Interviewer: The target is a bacterial haloacid dehalogenase.

Target sequence: MQVVIFDFYGVIYNPLTSQPTAGLREFVELLNAQAVHCGVASSTQSSTIETFLQEHGLDSYFPVVIGSDKVTRIKPDPECYRAVAKAYTVQPADCIVIDDSLDAVAEAKQAGFETVFFGNDLDSFEKIATLLKL

Starting nanobody, numbered sequentially along its chain: QVQLVESGGGLVQAGDSLRLSCAASGLTSSLLVMGWFRQAPGREREFVASIPVKGATTYGTDSVKGRFAISRDNAKNTMYLQMNSLKPEDTAVYYCAAVGWSSATDLELYWGQGTQVTVSS

The two are predicted to dock like this:
């Protein structure tokens, strides 16, 4: 595992609170300590994502942000995930996609990414950290 | 056209330090991420370190982390790799790599030609 690719809405951004999802900061700190890169792949505009990250002091954890304005085809097309992988010079198989959309997760898996569906039994970053043995 | 030129490689003894530089030219936009890779004879190319235009640096292994330090001067479009406490296993060709936007939606990966680092015991 060399790169973790995060969806924004419903994963980084908690729409119920308008805040970062609980446990996100701790999770990305664990990834960084293990030389794992982080990036964002979303159907939201990049500037919206970047502004949110800056407002919450998270922007240094997500140096690569691929929003809807950075691709020619939006989700569930895997172009945005491939763009993050390319920015870090890795293959899809070296990446884990964390997304709350079943269609996006299915297409990412078909494109060769490892995937984690954010929801159901894996609805917190603490549970995902346990799954990934962090 | 974007070009990456490495310098600072050479032959040193174990325990010595070297500083590698990578100068980027021909840019039409800033480089999103710059990094160093290395390839020893008979081995696969491996990631050493990366530095985005903003944000945290990343290192490939624990043995590199703590001995090597990547830095970047965005005004000069130059990246550096400070290599301390060099070991014979650090012997490799070191490649500068960079990724930048070539259009609104196209990322392009650029490579330097490499610089040899040889560490004798």
């Amino acid at each position: 595992m060399q790169v973790v690719i995060f969806d924004f809405y419903g994963v980084i951004y908690n729409p119920l609170t308008s805040q970062p999802t609980a446990g996100l900061r701790e999770f990305v700190e664990l990834l960084n300590a293990q030389a794992v890169h982080c990036g964002v792949a979303s159907s939201t505009q990049s500037s919206t994502i970047e502004t949110f990250l800056q407002e919450h002091g998270l922007d240094s954890y997500f140096p690569v942000v691929i929003g809807s304005d950075k691709v020619t085809r939006i989700k569930p097309d895997p172009e945005c995930y491939r763009a993050v992988a390319k920015a870090y010079t890795v293959q899809p198989a070296d990446c884990i996609v964390i997304d709350d959309s079943l269609d996006a997760v299915a297409e990412a898996k078909q494109a060769g990414f490892e995937t984690v569906f954010f929801g159901n039994d894996l609805d917190s970053f603490e549970k995902i950290a346990t799954l990934l043995k962090l | 056209q974007v070009q990456l030129v490495e310098s600072g490689g050479g032959l040193v003894q174990a325990g010595d330090s070297l500083r590698l530089s990578c100068a980027a030219s021909g840019l039409t936009s800033s480089l999103l991420v710059m990094g160093w890779f290395r390839q020893a004879p008979g081995r696969e190319r491996e990631f050493v370190a990366s530095i985005p235009v903003k944000g945290a640096t990343t290192y490939g292994t624990d043995s590199v982390k703590g001995r090597f330090a990547i830095s970047r001067d965005n005004a000069k479009n130059t990246m550096y790799l400070q290599m301390n406490s060099l070991k014979p296993e650090d012997t490799a060709v070191y490649y500068c790599a960079a990724v930048g936007w070539s259009s609104a939606t196209d990322l392009e990966l650029y490579w330097g030609q490499g610089t040899q680092v040889t560490v004798s015991s």

Designer: All structures and effects discussed here come from comparing computed models, and none is measured.

Interviewer: What happens with Ala104Asn, in the binder's CDR3?

Designer: The variant is predicted to bind more weakly, so the starting design stays as the parent sequence. Ala104 only grazes the target's Asp69 and Lys70. With the larger, polar asparagine, the model finds no reliable placement for the binder, which such marginal contacts do not explain.

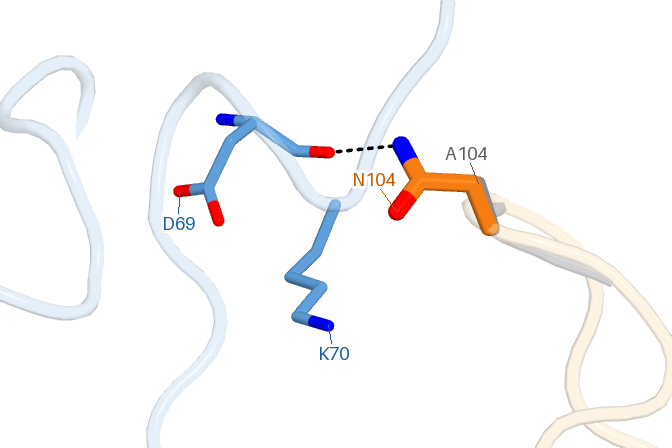
Ala104Asn near the target's Asp69 and Lys70, with the old side chain gray, the new one orange and target residues blue. These views use one predicted model apiece and draw its polar contacts as dashes; the text follows the consensus of the predictions, so the two can differ.

Interviewer: And Trp101Tyr, in the same loop?

Designer: That is predicted to bind far more weakly and is dropped. Trp101 rests against the target's Ile66 and Lys70, whereas tyrosine leaves the binding pose uncertain. Tryptophan's broad double ring probably covers the isoleucine and the lysine's hydrocarbon stem better than a single ring can.

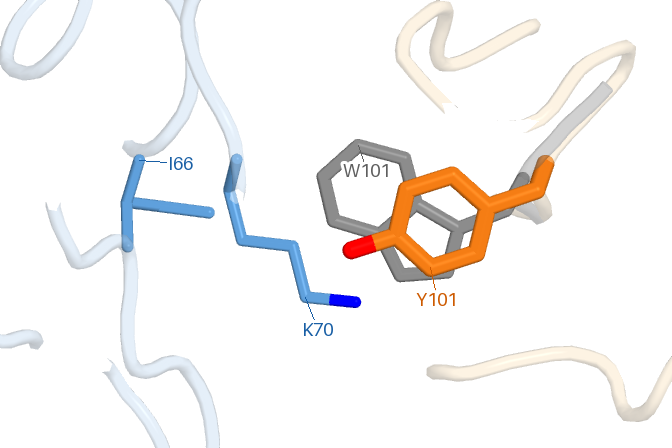
Trp101Tyr, overlaid on the parent's pose, with the target's Ile66 and Lys70.

Interviewer: What does Leu32Asn do in CDR1?

Designer: Predicted binding is much weaker, so leucine stays. The binder's Leu32 makes a hydrophobic contact with Val64, on a target strand, and the variant has no dependable pose. Asparagine is similar in size but polar, and likely a poor partner for valine.

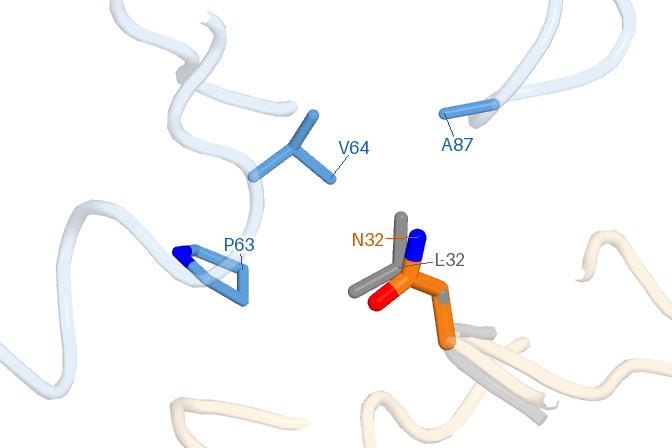
Leu32Asn, overlaid on the parent's pose, with the target's Pro63, Val64 and Ala87.

Interviewer: How about Tyr59Lys, in CDR2?

Designer: This variant is predicted to bind more tightly and becomes the parent sequence. Tyr59 only brushes the target's Ala35, while lysine lies against both Ala35 and His37, perhaps because a flexible chain fits where a rigid ring cannot.

Other contacts shift too. The binder's Val33 gains the target's Ala87 and Tyr88, while its Thr58 eases off His37, and its Leu109 and Trp111 ease off Thr89. The benefit may therefore extend beyond the lysine itself.

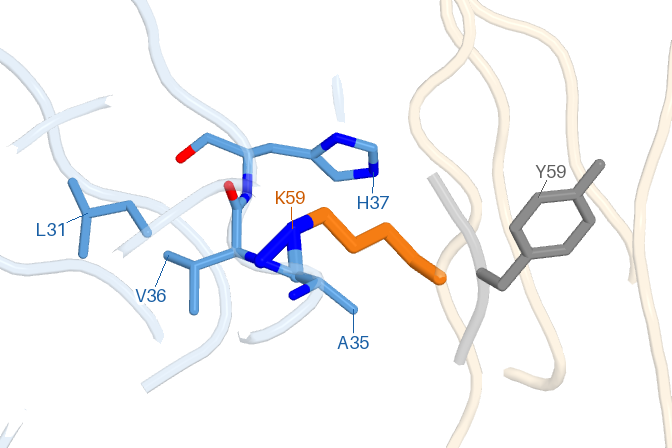
Tyr59Lys with the target's Leu31, Ala35, Val36 and His37.

Interviewer: With Lys59 in place, what comes of Ala104Gly?

Designer: It is predicted to bind far more weakly and is set aside. Alanine's light touch on the target's Asp69 and Lys70 gives way to a complex the model cannot place with confidence. Glycine generally loosens a backbone, which might unsettle CDR3, but the contacts offer no clear cause.

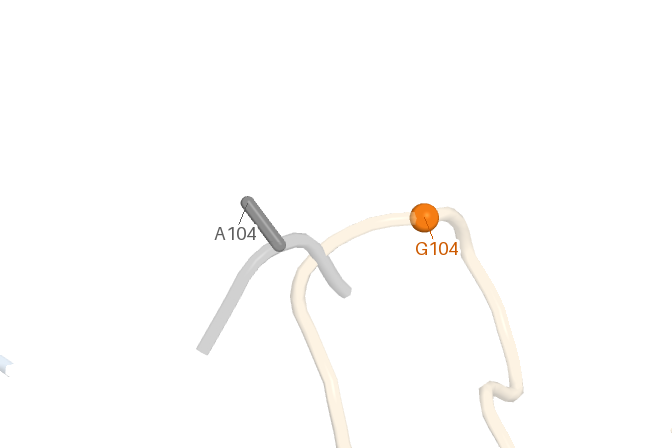
Ala104Gly, overlaid on the parent's pose, with no target residue close enough to draw.

Interviewer: And Ala104Asp?

Designer: Predicted binding is about the same, and the parent sequence keeps alanine. Like alanine, aspartate just skims the target's Asp69 and Lys70. It forms no salt bridge with the lysine, so the added charge seems to achieve little.

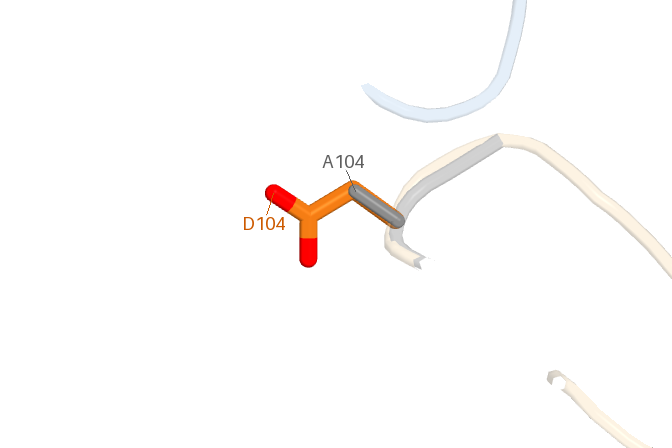
Ala104Asp, with no target residue close enough to draw.

Interviewer: The next step pairs Trp101Ser with Leu109Val, both in CDR3. What follows?

Designer: Together they are predicted to bind much more weakly, and neither is kept. In the parent sequence, Trp101 covers the target's Ile66 and Lys70, and Leu109 hardly reaches Thr89. The variant has no trustworthy pose. Losing the large ring is a plausible cause, given the tyrosine result, but the two effects cannot be separated.

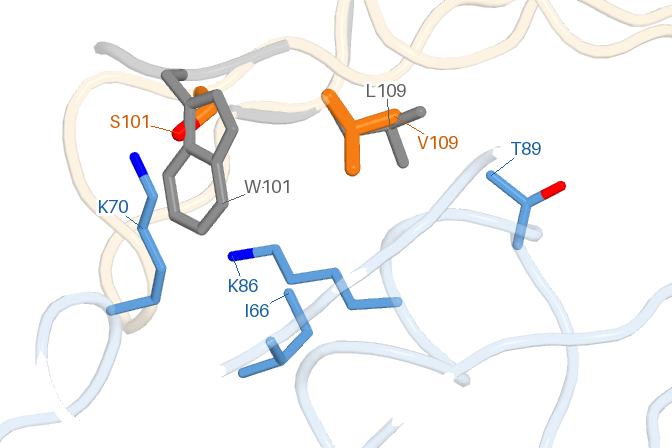
Trp101Ser and Leu109Val, overlaid on the parent's pose, with the target's Ile66, Lys70, Lys86 and Thr89.

Interviewer: What about Leu109Ile alone?

Designer: With isoleucine the binder is predicted to bind more tightly, and this becomes the parent sequence. Leucine's faint contact with the target's Thr89 is replaced by packing against Lys86, in a helix. Branching closer to the backbone may present the same hydrophobic bulk at a better angle. In CDR2, Thr57 also gains contact with the target's Ala35, and Lys59 with its Gln2.

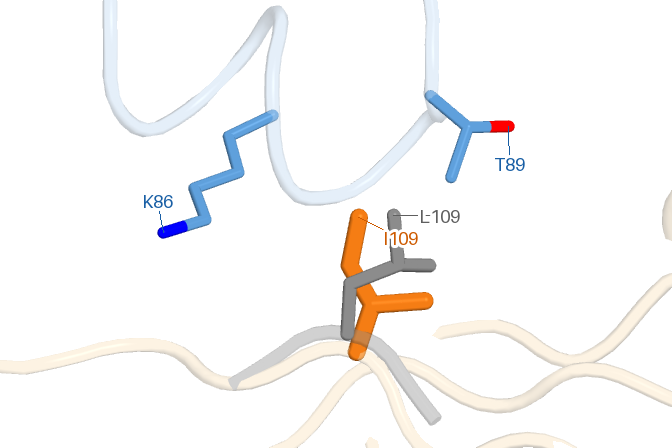
Leu109Ile with the target's Lys86 and Thr89.

Interviewer: How does Ala104Gly fare on this parent sequence?

Designer: Again it is predicted to bind far more weakly, so alanine remains. This time the model does place the binder, and glycine grazes the target's Asp69 and Lys70 just as alanine does. Those contacts leave the loss unexplained.

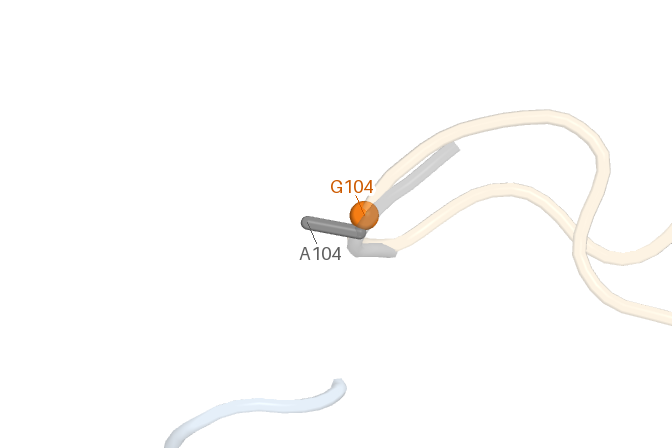
Ala104Gly, with no target residue near enough to show.

Interviewer: What do Thr58Pro in CDR2 and Thr105Tyr in CDR3 do together?

Designer: The pair is predicted to bind more weakly and is not carried forward. Thr58 lightly touches the target's Ala35 and His37, while proline makes no lasting contact. Tyr105 meets the same target residues as threonine, Lys70, Val71 and Thr72, so its bulk finds no new partner. Proline may strain the backbone, but either substitution could be responsible.

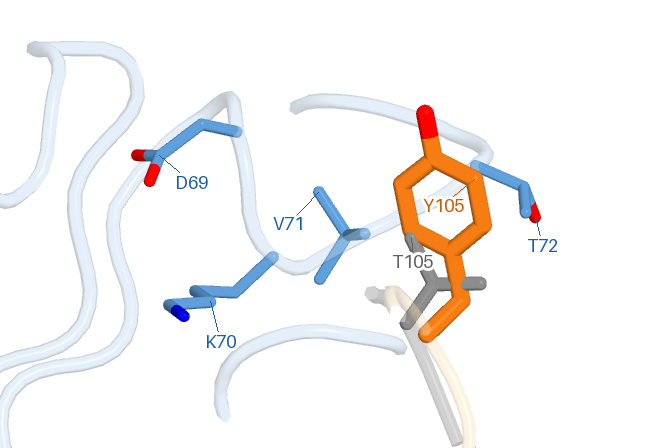
Thr105Tyr with the target's Asp69, Lys70, Val71 and Thr72.

Interviewer: And Ser50Gln with Thr58Asn, both in CDR2?

Designer: Much weaker binding is predicted, and the parent sequence stands. Ser50 hydrogen-bonds to the target's His37, while Thr58 sits at the fringe of Ala35 and His37. With both replaced, the pose becomes uncertain. Glutamine may be too long for the space serine occupies, though this step does not isolate it.

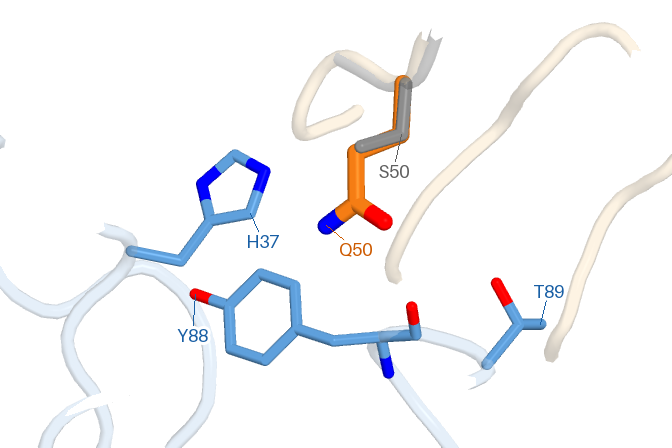
Ser50Gln, overlaid on the parent's pose, with the target's His37, Tyr88 and Thr89.

Interviewer: What is the effect of Thr57Ile, also in CDR2?

Designer: It is predicted to bind more weakly, so threonine stays. Thr57 hydrogen-bonds to the target's Asn32 and nestles against both Asn32 and Ala35. Isoleucine has no hydroxyl to make that bond and only brushes Asn32.

The surroundings rearrange as well. The binder's Ser50 trades its hydrogen bond to the target's His37 for backbone-mediated ones to His37 and Tyr88, and its Phe47 meets the target's Val90. Lys59 loses its packing on Gln2 and His37. The new contacts apparently do not make up for the old.

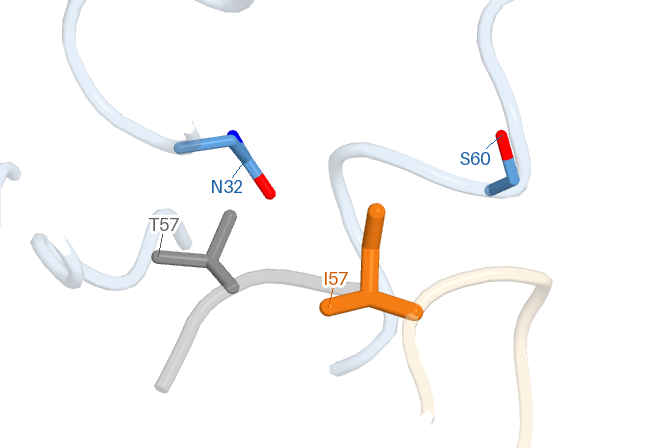
Thr57Ile, with the old binder overlaid on the new pose, beside the target's Asn32 and Ser60.

Interviewer: And next door, Ala56Ser?

Designer: Predicted binding is essentially unchanged, and the substitution is not adopted. Ala56 is by now only just in reach of the target's Ser60, and serine holds no consistent contact. Its hydroxyl seems to find no partner.

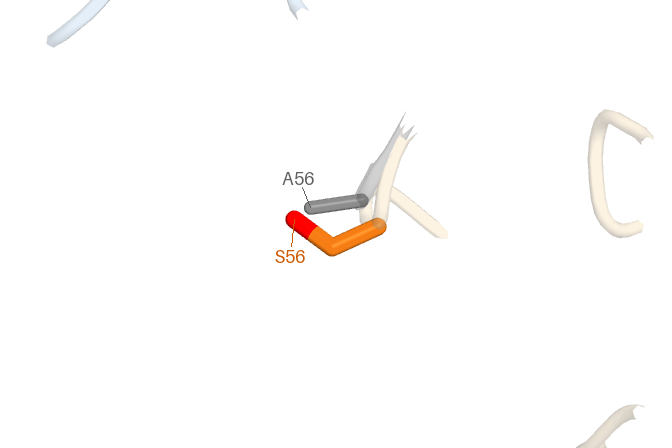
Ala56Ser, with no target residue close enough to draw.

Interviewer: What if Thr57Ile is combined with Ala104Phe?

Designer: That combination is predicted to bind far more weakly and is discarded. The parent sequence has Thr57 bonded to the target's Asn32 and Ala104 skimming Asp69 and Lys70, whereas the variant cannot be placed reliably. Isoleucine alone costs less, which suggests that the bulky phenylalanine adds to the loss, at least in this pairing.

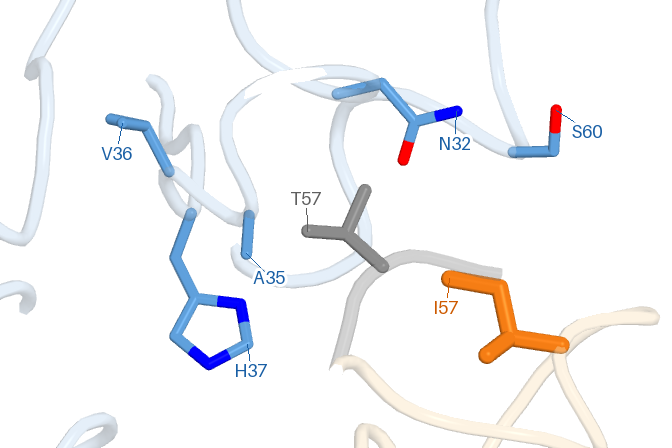
Thr57Ile, overlaid on the parent's pose, with the target's Asn32, Ala35, Val36, His37 and Ser60.

Interviewer: How about Thr57Asn together with Val99Arg, in CDR3?

Designer: This variant is predicted to bind more weakly, and both substitutions are dropped. Asn57 keeps the hydrogen bond and packing with the target's Asn32, loses Ala35 and adds a bond to the backbone of Val36. Arg99 retains valine's contact with the target's Ala87, and also lies against Lys86 and bonds to its backbone. That brings two positive charges close together. Repulsion could outweigh the extra hydrogen bonds, though neither substitution is seen alone.

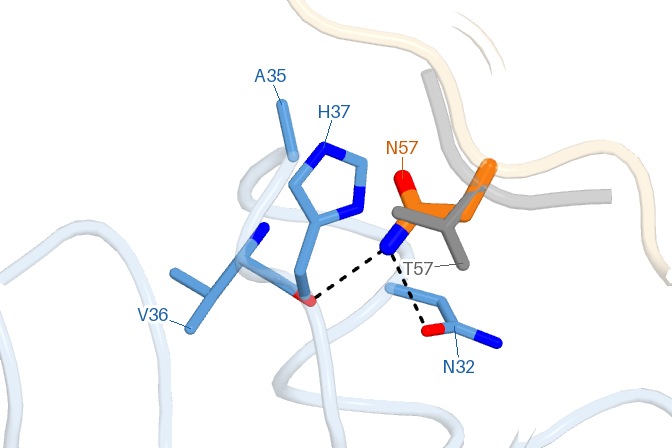
Thr57Asn with the target's Asn32, Ala35, Val36 and His37.

Interviewer: What happens when Ser50Asp accompanies Ala104Gly?

Designer: The pair is predicted to bind more tightly, and both enter the parent sequence. Asp50 keeps serine's hydrogen bond to the target's His37 and now also packs against it. A short carboxylate is a natural partner for histidine. The binder's Lys59 gains a hydrogen bond to the target's Gln2, while Thr57 loses Ala35.

Gly104 still only grazes the target's Asp69 and Lys70. Because glycine alone is strongly unfavorable on the same parent sequence, aspartate is the likelier source of the gain, although it is never assessed with alanine at 104.

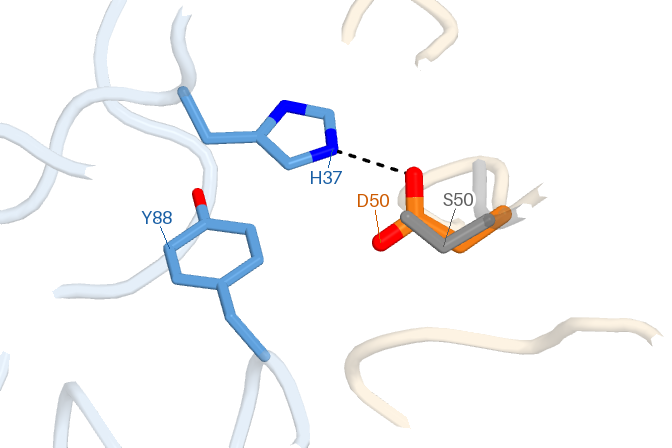
Ser50Asp with the target's His37 and Tyr88.

Interviewer: And Val99Tyr?

Designer: Predicted binding is far weaker, so valine stays. Val99 sits against the target's Ala87, and with tyrosine the model finds no convincing pose. The ring probably crowds that helix. A need for a compact residue here would also fit the earlier result with arginine.

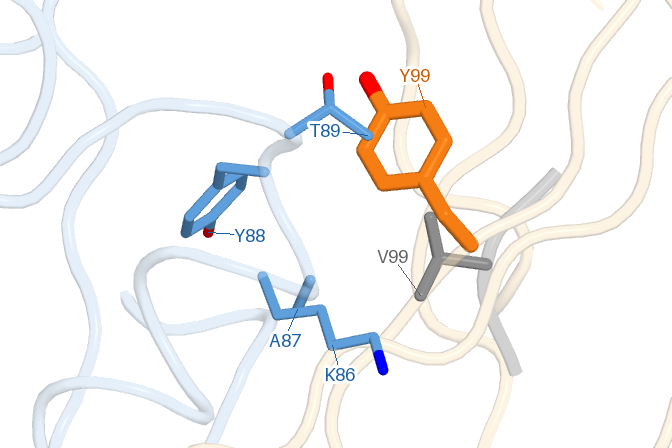
Val99Tyr, overlaid on the parent's pose, with the target's Lys86, Ala87, Tyr88 and Thr89.

Interviewer: Which design comes out best overall?

Designer: The one carrying Ser50Asp, Tyr59Lys, Ala104Gly and Leu109Ile. It is predicted to bind far more tightly than the starting design, and its modelled interface is confident.

Its sequence is: QVQLVESGGGLVQAGDSLRLSCAASGLTSSLLVMGWFRQAPGREREFVADIPVKGATTKGTDSVKGRFAISRDNAKNTMYLQMNSLKPEDTAVYYCAAVGWSSGTDLEIYWGQGTQVTVSS

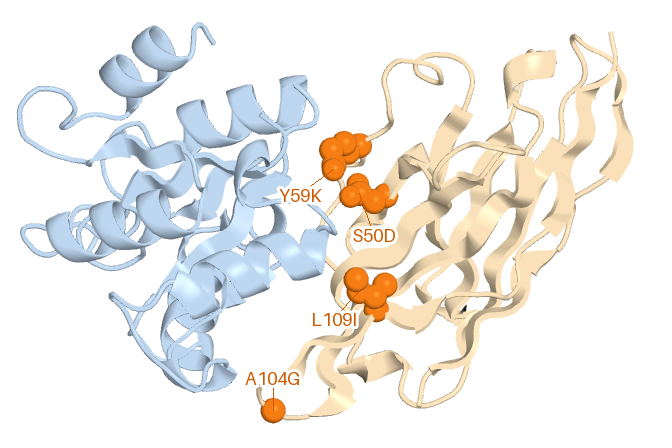
The whole final complex, with the target pale blue, the binder pale orange and side chains that differ from the start as orange spheres.

Interviewer: So what does this target want from a binder?

Designer: Around the target's His37, Asn32 and Gln2, the predictions favor polar CDR2 side chains that both pack and hydrogen-bond. These are a short aspartate at 50 for His37, threonine at 57 for Asn32, and a flexible lysine at 59 for His37 and Gln2. The binder's Pro52 and Lys54 add contact with the target's Pro63.

Along the target's helix from Ala83 to Tyr88, they favor aliphatic residues: the binder's Val33 and Val99 against Ala87, and its Leu107 and Ile109 against Lys86, with Leu107 adding a backbone hydrogen bond. Just beyond, the binder's Phe37 meets Thr89. The target's Ile66 and Lys70 appear to need the broad ring of Trp101, while Thr105 covers Lys70 through Thr72.

The predictions argue against shrinking the binder's Trp101, putting asparagine in place of Leu32, removing the hydrogen-bonding group at 57, or placing a bulky residue at 99, and possibly against positive charge beside the target's Lys86. Position 104 is sensitive despite its scant contact, and glycine there is favored only in company with Asp50.